The target is a nucleotidyltransferase domain-containing protein from the TACK group.

Target sequence: MDEATLVDLIKGTLEDWRKFFEDPLKYARLIKQVVCGFDPEARVILFGSAAKGLLKPSSDIDVLVVTSLAEDLHSRVKLRIKVKEALGHVTPIELHVVTPREFQEWYSRFLDVYVEV

Starting antibody Fv, with heavy (HC) and light (LC) chains each numbered sequentially: VH: DVQLQESGPSLVKPSQTLSLTCSVTGDSISFYIWSWIRKFPGNRLEYMGYVSRSGSTYYNPSLKSRISITRDTSKNQYYLDLNSVTTEDTATYYCANLGNFYWGQGTLVTVSA VL: DIVLTQSPATLSVTPGNSVSLSCRASQSVIVLLHWYQQKSHESPRLLIKFSSVRDSGIPSRFSGSGSGTDFTLSINSVETEDFGMYFCQQGDASKYTFGGGTKLEIK

Predicted starting complex, target first:
């Protein structure tokens, strides 16, 4: 692949991704709706640069999904596939799927600014 | 492959309780949300409610005083009980897992004197 | 509750022509909107998930579009097996709702 072709692919990707950077909370809510179709007690949390208002075009959009379904590998995979079908397969969203215990032991101690949806 | 199959009576008398069973194969009902939906004559679909992984339930407010959804994880079955039925409850009843897009084949229940 | 309004209620079409079916949500569902086909005496058949993603095995003449509140199912070159009922369904897990349906019938 030459450099001109690579530039065209990058431009297309950045244009497709603009919607996510313009309103990351909207897509965190979409993720919430999808995951709640599997576990109505699931929690979805926007954190990192997006939650701090520091989002740049090179940033990841960090979304945390807290669900007891994450204890089962098969269920975790099904959930990720459904979320990707709703969002598209290539997005700037970094999806973190954890159990309630993993959230309590690790992520809750390291989160500083976040928005729970 | 996941399969859902409804079973129960096809005819119920008014004022009685309509009781249906959904038998699930290929997945465990200890995971996800398991629902009942019905289709009336005239093709209107109504979401009735669910039982969740934790055993918690949601019921459509239009049915709340009459509906109960329960499960037996050892049999991999979940159930619909609809109390005090009338002829307006005549419908095809489906069990479903809408998050995974699984549907049963449906069973017609007629409420008639 | 999110109300889904489908229009038209009945759509008469000659096979070979193209049609569009409308579903309007009372509040935004982003893309969490699914389309089903249901023929007499059958369970609903998933056609389109998440507004625009065809389910496996669905012919390419079916396509979906829209986001937010306005959604469209398009059928290019309707075939005789396409006649039947079409429903939209919004996917909020705690309060699933269905549209009233569009009957696609032969003209």
């Amino acid at each position: 692949m030459d450099e001109a072709t690579l530039v065209d692919l990058i431009k297309g990707t950045l244009e497709d991704w603009r919607k996510f950077f313009e309103d990351p909370l909207k897509y965190a809510r979409l993720i919430k709706q999808v995951v709640c179709g599997f576990d109505p007690e699931a929690r979805v949390i926007l954190f990192g640069s997006a939650a701090k208002g520091l989002l740049k075009p090179s940033s990841d959009i960090d979304v945390l999904v807290v669900t007891s379904l994450a204890e089962d590998l098969h269920s975790r995979v099904k959930l990720r596939i459904k979320v990707k079908e709703a969002l598209g397969h290539v997005t700037p969203i970094e999806l973190h799927v954890v159990t309630p215990r993993e959230f309590q032991e690790w992520y809750s101690r390291f989160l500083d600014v976040y928005v729970e949806v | 492959d996941v399969q859902l199959q409804e079973s129960g009576p096809s005819l119920v008398k008014p004022s009685q309780t309509l009781s249906l069973t959904c038998s699930v194969t290929g997945d465990s009902i200890s995971f996800y949300i398991w629902s009942w939906i019905r289709k009336f004559p005239g093709n209107r679909l109504e979401y009735m409610g669910y039982v969740s992984r934790s055993g918690s339930t949601y019921y459509n407010p239009s049915l709340k005083s009459r509906i109960s959804i329960t499960r037996d994880t050892s049999k991999n079955q979940y159930y619909l009980d609809l109390n005090s039925v009338t002829t307006e409850d005549t419908a095809t009843y489906y069990c479903a897992n809408l998050g995974n897009f699984y549907w049963g084949q449906g069973t017609l229940v007629t409420v008639s004197a | 509750d999110i109300v889904l309004t489908q229009s038209p209620a009945t759509l008469s079409v000659t096979p070979g022509n193209s049609v569009s079916l409308s579903c309007r949500a009372s509040q935004s569902v982003i893309v969490l909107l699914h389309w089903y086909q249901q023929k007499s005496h059958e369970s609903p058949r998933l056609l389109i998930k998440f507004s625009s993603v065809r389910d496996s095995g669905i012919p390419s003449r079916f396509s979906g579009s829209g986001s937010g509140t306005d959604f469209t199912l398009s059928i290019n070159s309707v075939e005789t097996e396409d006649f039947g009922m079409y429903f939209c369904q919004q996917g909020d897990a705690s309060k699933y709702t269905f549209g009233g349906g569009t009957k696609l019938e032969i003209k």

All structures here are modeled, so every effect on binding is a prediction rather than a measurement.

## HC 27 and 32

Is there any binding benefit from asparagine in place of HC Asp27 and arginine in place of HC Tyr32? None: the pair is a predicted liability against the template, the best design so far, which here is the starting antibody.

In CDR-H1, Asn27 lacks the charge for the old salt bridge to target Lys78. Tyr32 lay against the target's Phe38, Leu69 and Ser75, hydrogen bonding to the last. Arginine instead pairs with target Glu71 in a changed pose, apparently a poor trade.

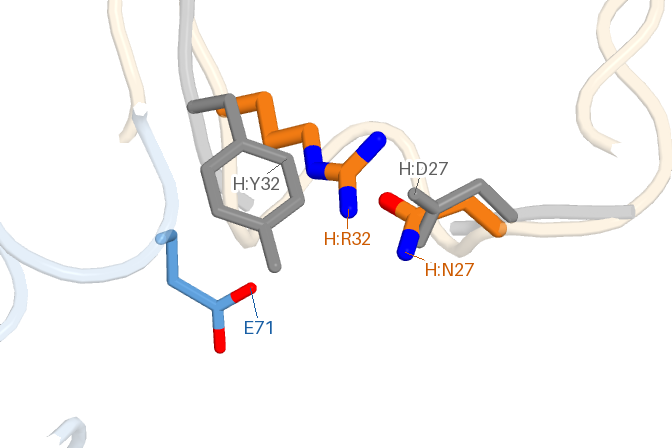
HC Tyr32 to arginine and Asp27 to asparagine near target Glu71, with the old binder overlaid on the new pose (old side chains gray, new orange, target blue). Only one of the repeated predictions is pictured each time, with dashes for its possible hydrogen bonds; a bond that most other predictions lack is treated as absent in the text.

## HC 33 and LC 32

What follows from proline in place of HC Ile33 and valine in place of LC Leu32? Reduced binding is predicted.

The contacts explain little. Proline still meets the target's Gly37, Phe38 and Pro40, and valine still meets its Gln33. Amid other shifts, LC Lys49 approaches target Lys82, where like charges may repel.

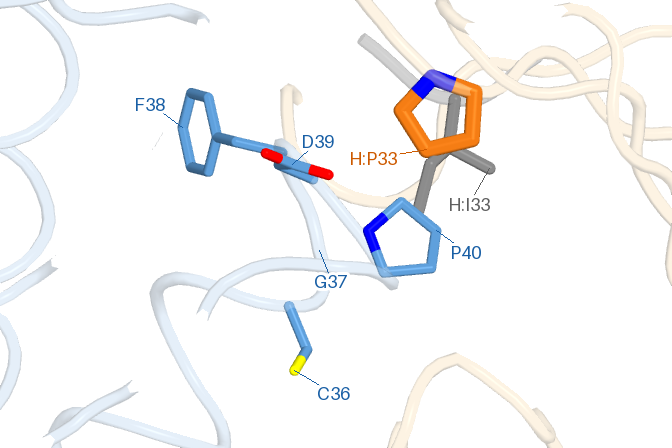
HC Ile33 to proline beside target Gly37, Phe38 and Pro40.

## HC 32 and 53, LC 93 and 96

Is there a penalty for glycine in place of HC Tyr32, serine for HC Arg53, leucine for LC Ala93 and alanine for LC Tyr96? Yes, the model predicts one.

Glycine only grazes the target's Phe38 and Leu69, so the missing ring is a plausible cause. Serine in CDR-H2 gives up arginine's contacts with target Ser68, Leu69 and Glu71. In CDR-L3, leucine keeps contact with target Cys36, while alanine loses a faint one with target Gly37.

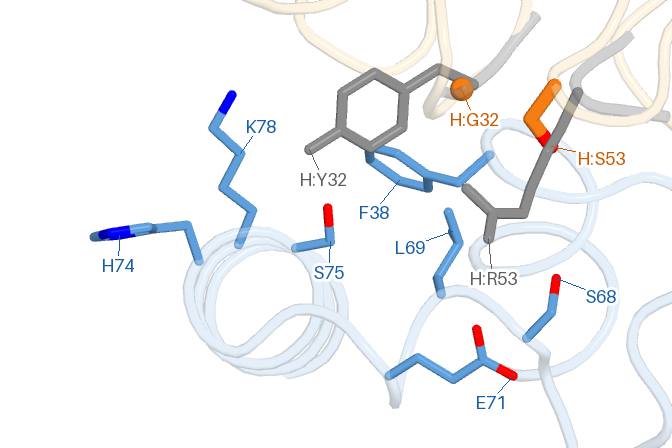
HC Tyr32 to glycine and Arg53 to serine near target Phe38, Leu69, Glu71 and Ser75.

## HC 52 and LC 50

Does binding gain from phenylalanine in place of HC Ser52 and alanine in place of LC Phe50? No, it is expected to suffer.

The new HC ring extends from target Pro40 to its loop neighbors Asp39 and Glu41. In CDR-L2, however, the old ring covered the target's helical Lys82, Glu85 and Ala86, and alanine reaches only Ala86. CDR-H3 also loses hold of target Lys78 and Lys82, which may contribute.

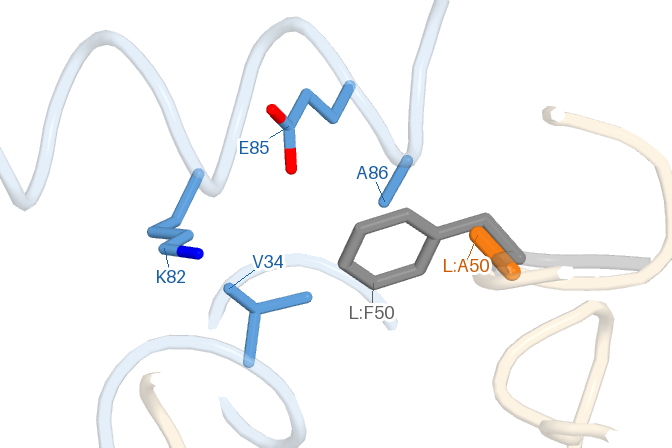
LC Phe50 to alanine facing target Lys82, Glu85 and Ala86.

## HC 31 and LC 32

What is the consequence of tyrosine in place of HC Phe31 and proline in place of LC Leu32? Predicted binding falls sharply.

The old residues touched target Leu69 and Asp72, and target Gln33, respectively. The variant has no reliable pose, so its contacts are unknown. Proline could distort CDR-L1, but the added hydroxyl cannot be ruled out.

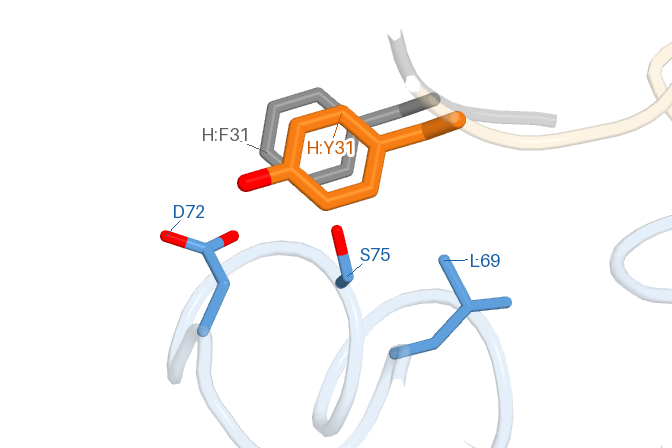
HC Phe31 to tyrosine near target Leu69, Asp72 and Ser75.

## LC 31 and 92

Does threonine in place of LC Val31, with asparagine in place of LC Asp92, carry a penalty? None; it brings a predicted bonus, and this variant becomes the template.

Threonine loosens valine's contact with target Leu30. In CDR-L3, though, Asp92 had no steady partner, whereas asparagine rests against target Gln33 and hydrogen bonds to it. An amide can both donate and accept hydrogen bonds, which may explain the gain, although neither substitution is tested alone.

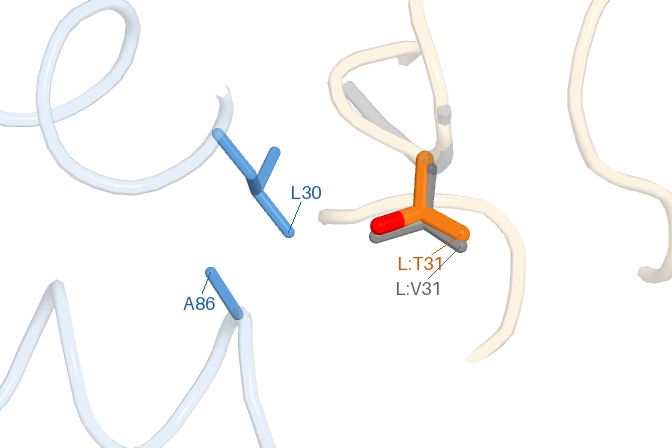
LC Val31 to threonine near target Leu30 and Ala86.

## HC 50, 54, 56 and 99

Is anything gained from glutamine in place of HC Tyr50, threonine for HC Ser54, lysine for HC Ser56 and arginine for HC Gly99? No, they are a large predicted liability.

No dependable pose emerges. In the template, Tyr50 leans on target Pro40, and both serines lie by target Glu41, with Ser54 hydrogen bonding to it. Gly99 in CDR-H3 sits near the target's Gly37 and Phe38, where arginine may not fit.

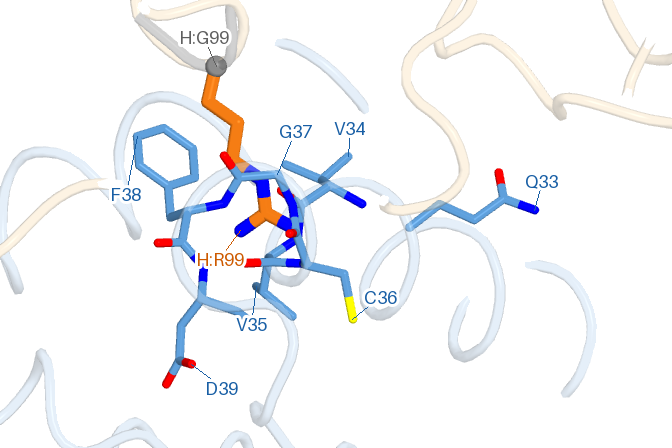
HC Gly99 to arginine, overlaid on the template's pose, beside target residues Gln33 through Asp39.

## HC 99 and LC 93

How does binding respond to aspartate in place of HC Gly99 and methionine in place of LC Ala93? It is computed to weaken greatly.

Again the pose is uncertain. Ala93 only brushed target Cys36. Both charges tried at HC 99 accompany steep losses, suggesting that the uncharged surface of target Gly37 and Phe38 accommodates them poorly.

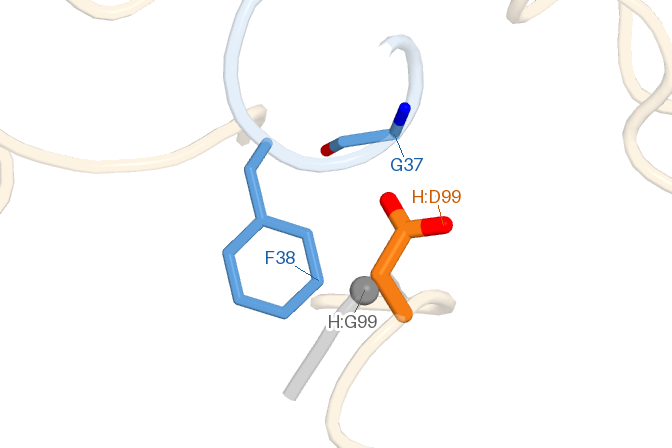
HC Gly99 to aspartate beside target Gly37 and Phe38.

## HC 52, LC 50, 91 and 93

Is there a cost to threonine in place of HC Ser52, isoleucine for LC Phe50, asparagine for LC Gly91 and proline for LC Ala93? Yes, a heavy predicted penalty.

The model cannot place this variant convincingly. The first two substitutions alter residues touching target Pro40 and the helix bearing target Ala86. The others, near target Gln33 and Cys36, remove a glycine and add a proline, which could reshape CDR-L3.

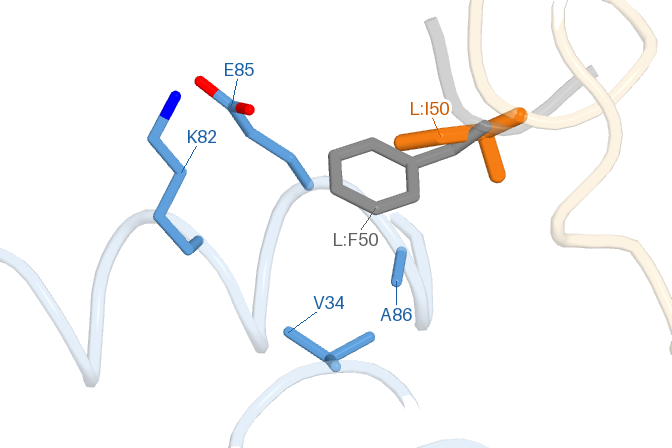
LC Phe50 to isoleucine near target Lys82, Glu85 and Ala86.

## HC 31 and LC 30

Any benefit from valine in place of HC Phe31 and phenylalanine in place of LC Ile30? None: predicted binding is far weaker.

Valine, short and branched near the backbone, scarcely reaches target Leu69 and loses target Asp72. In CDR-L1, Ile30 fitted along the target's helical Lys26, Arg29 and Leu30, but the rigid ring keeps only Lys26. Both patches seem sensitive to shape.

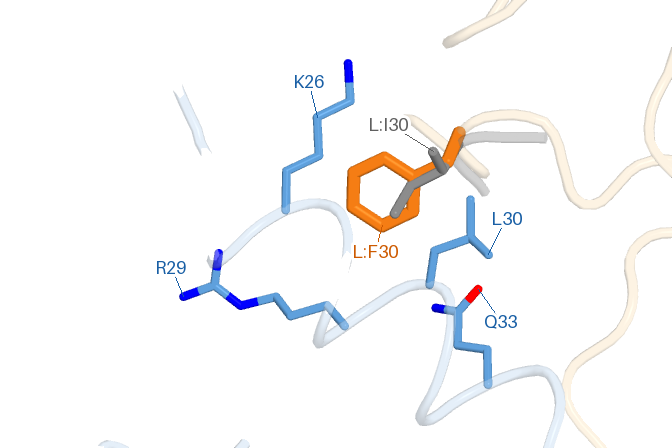
LC Ile30 to phenylalanine beside target Lys26, Arg29 and Leu30.

## HC 31, 32 and 101, LC 30

What comes of isoleucine in place of HC Phe31, leucine for HC Tyr32, tyrosine for HC Phe101 and threonine for LC Ile30? Modeled binding is greatly reduced.

Ile31 finds no lasting partner. Leu32 keeps target Leu69 and adds Asp39, but loses Phe38 and Ser75. Tyr101 slackens the contact with target Lys82, and the small, polar Thr30 only skims target Leu30 and Gln33. These losses probably add up.

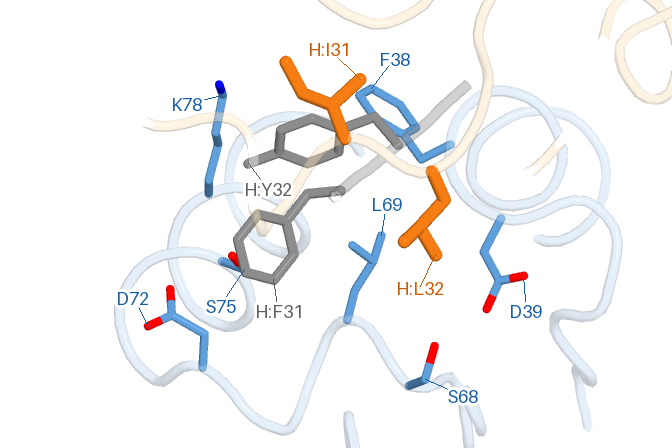
HC Tyr32 to leucine and Phe31 to isoleucine near target Phe38, Asp39, Leu69 and Ser75.

## HC 100 and LC 50

Any penalty from aspartate in place of HC Asn100 and glutamine in place of LC Phe50? None is predicted, and no bonus either, so the template stays.

Aspartate trades contact with target Phe38 for salt bridges to target Lys78 and Lys82. Meanwhile HC Asp27, Phe101 and Tyr102 lose their contacts with those lysines, and glutamine retains only target Ala86 from the ring's patch. Gains and losses may cancel.

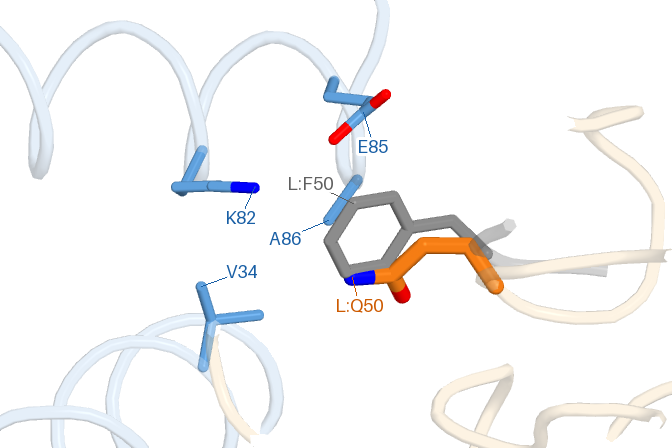
LC Phe50 to glutamine facing target Lys82, Glu85 and Ala86.

## HC 31, 53 and 99, LC 93

Does binding benefit from leucine in place of HC Phe31, serine for HC Arg53, alanine for HC Gly99 and leucine for LC Ala93? Yes, a benefit is predicted, and all four enter the template.

Leu31 preserves the contacts with target Leu69 and Asp72. Alanine's methyl settles against target Gly37 and Phe38, and Leu93 reaches target Lys32 and Cys36. This nonpolar packing may outweigh losing arginine's hydrogen bond and salt bridge. Ser53 and Leu93 also appeared in a weaker variant lacking HC Tyr32, so they guarantee no gain.

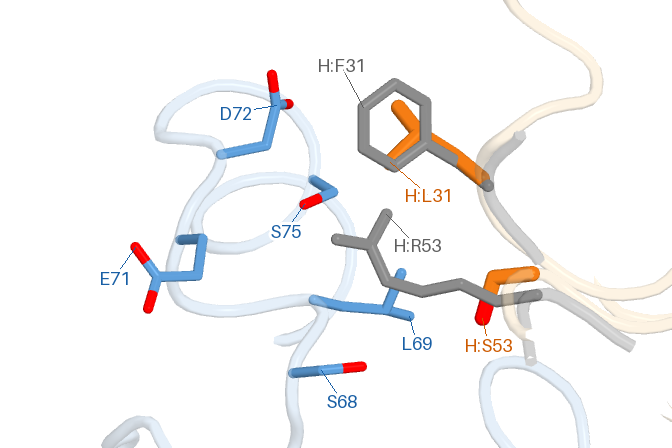
HC Phe31 to leucine and Arg53 to serine near target Ser68, Leu69, Glu71 and Asp72.

## HC 32 and LC 30

What is the effect of glycine in place of HC Tyr32 and leucine in place of LC Ile30? Binding is expected to weaken.

Leucine keeps all of isoleucine's partners. Glycine, however, largely vacates the space among the target's Phe38, Leu69, Ser75 and Lys78. That is the likelier cause, since every variant replacing this tyrosine fares worse.

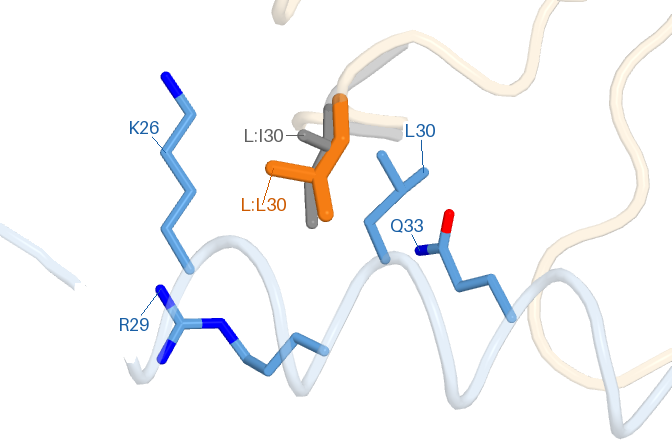
LC Ile30 to leucine beside target Lys26, Arg29 and Leu30.

## HC 27, 33 and 100, LC 96

Is binding penalized by glutamine in place of HC Asp27, leucine for HC Ile33, serine for HC Asn100 and lysine for LC Tyr96? No, predicted binding is about the same, and the template is kept.

Glutamine gives up the salt bridge to target Lys78, but serine hydrogen bonds to that lysine, perhaps compensating. Leucine keeps target Gly37 and Pro40 while losing Phe38, and Lys96 has no steady partner. LC Asn92 also lets go of target Gln33, so the contacts do not fully explain the tie.

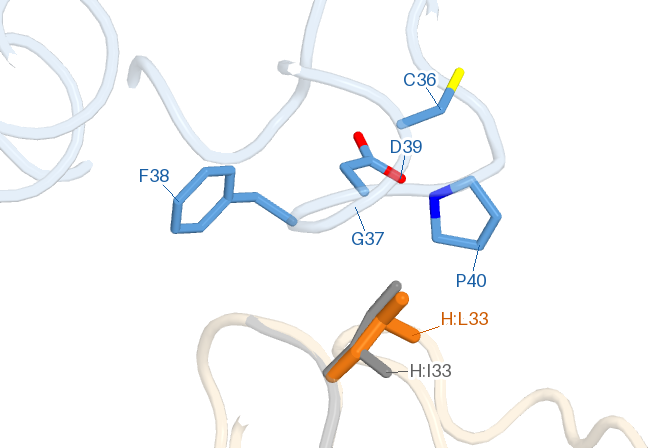
HC Ile33 to leucine beside target Gly37, Phe38 and Pro40.

## HC 31 and LC 96

Is there any benefit from tyrosine in place of HC Leu31 and serine in place of LC Tyr96? None; the pair is a predicted liability.

Tyr31 still meets target Leu69 and Asp72. Serine loses a faint touch on target Gly37, and nearby LC Ser94 loses its hydrogen bond to the backbone of target Cys36. CDR-L3 may have shifted, though the cause is uncertain.

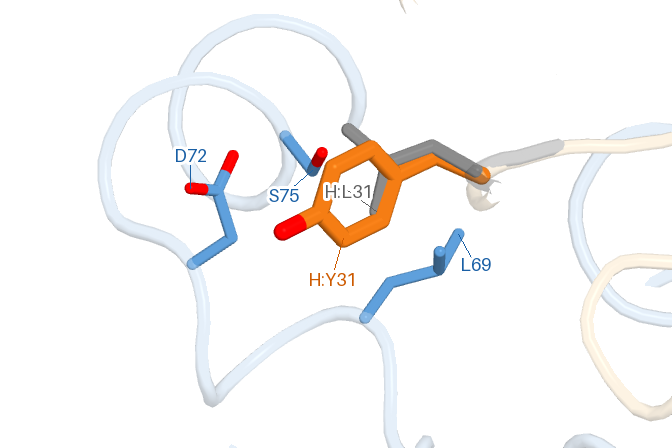
HC Leu31 to tyrosine near target Leu69, Asp72 and Ser75.

## What the target asks of a binder

The best design has a confidently modeled interface and is predicted to bind better than the start. It carries HC Leu31, Ser53 and Ala99, with LC Thr31, Asn92 and Leu93.

Final sequence: VH: DVQLQESGPSLVKPSQTLSLTCSVTGDSISLYIWSWIRKFPGNRLEYMGYVSSSGSTYYNPSLKSRISITRDTSKNQYYLDLNSVTTEDTATYYCANLANFYWGQGTLVTVSA VL: DIVLTQSPATLSVTPGNSVSLSCRASQSVITLLHWYQQKSHESPRLLIKFSSVRDSGIPSRFSGSGSGTDFTLSINSVETEDFGMYFCQQGNLSKYTFGGGTKLEIK

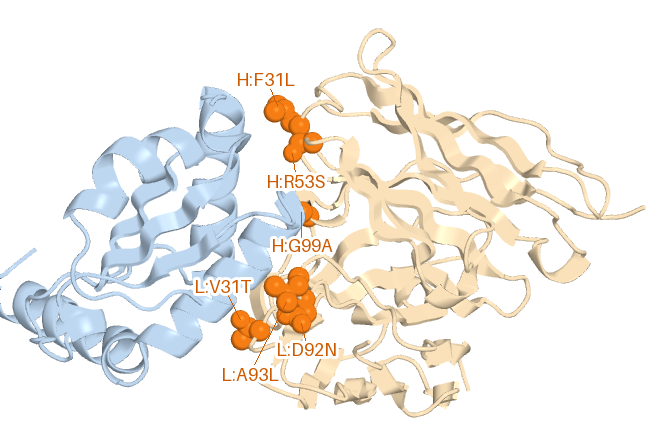
The final complex, with the target pale blue, the binder pale orange and side chains that differ from the start as orange spheres.

The predictions favor close packing around the target's Gly37, Phe38, Pro40 and Leu69. That means tyrosine at HC 32, leucine or phenylalanine at HC 31, isoleucine or leucine at HC 33 and a small alanine at HC 99, with HC Tyr50 and Ser52 retained against target Pro40.

Along the target's helices, they favor an aliphatic side chain at LC 30 against Leu30, asparagine at LC 92 facing Gln33, and leucine at LC 93 against Lys32 and Cys36. Target Lys78 suits an acidic or hydrogen-bonding partner at HC 27 or 100, while LC Lys49 and Phe50 meet target Glu85.

They disfavor replacing HC Tyr32, charge at HC 99, valine, isoleucine or tyrosine at HC 31, a ring or threonine at LC 30, and the prolines tried. Because every variant combines substitutions, each preference remains an inference.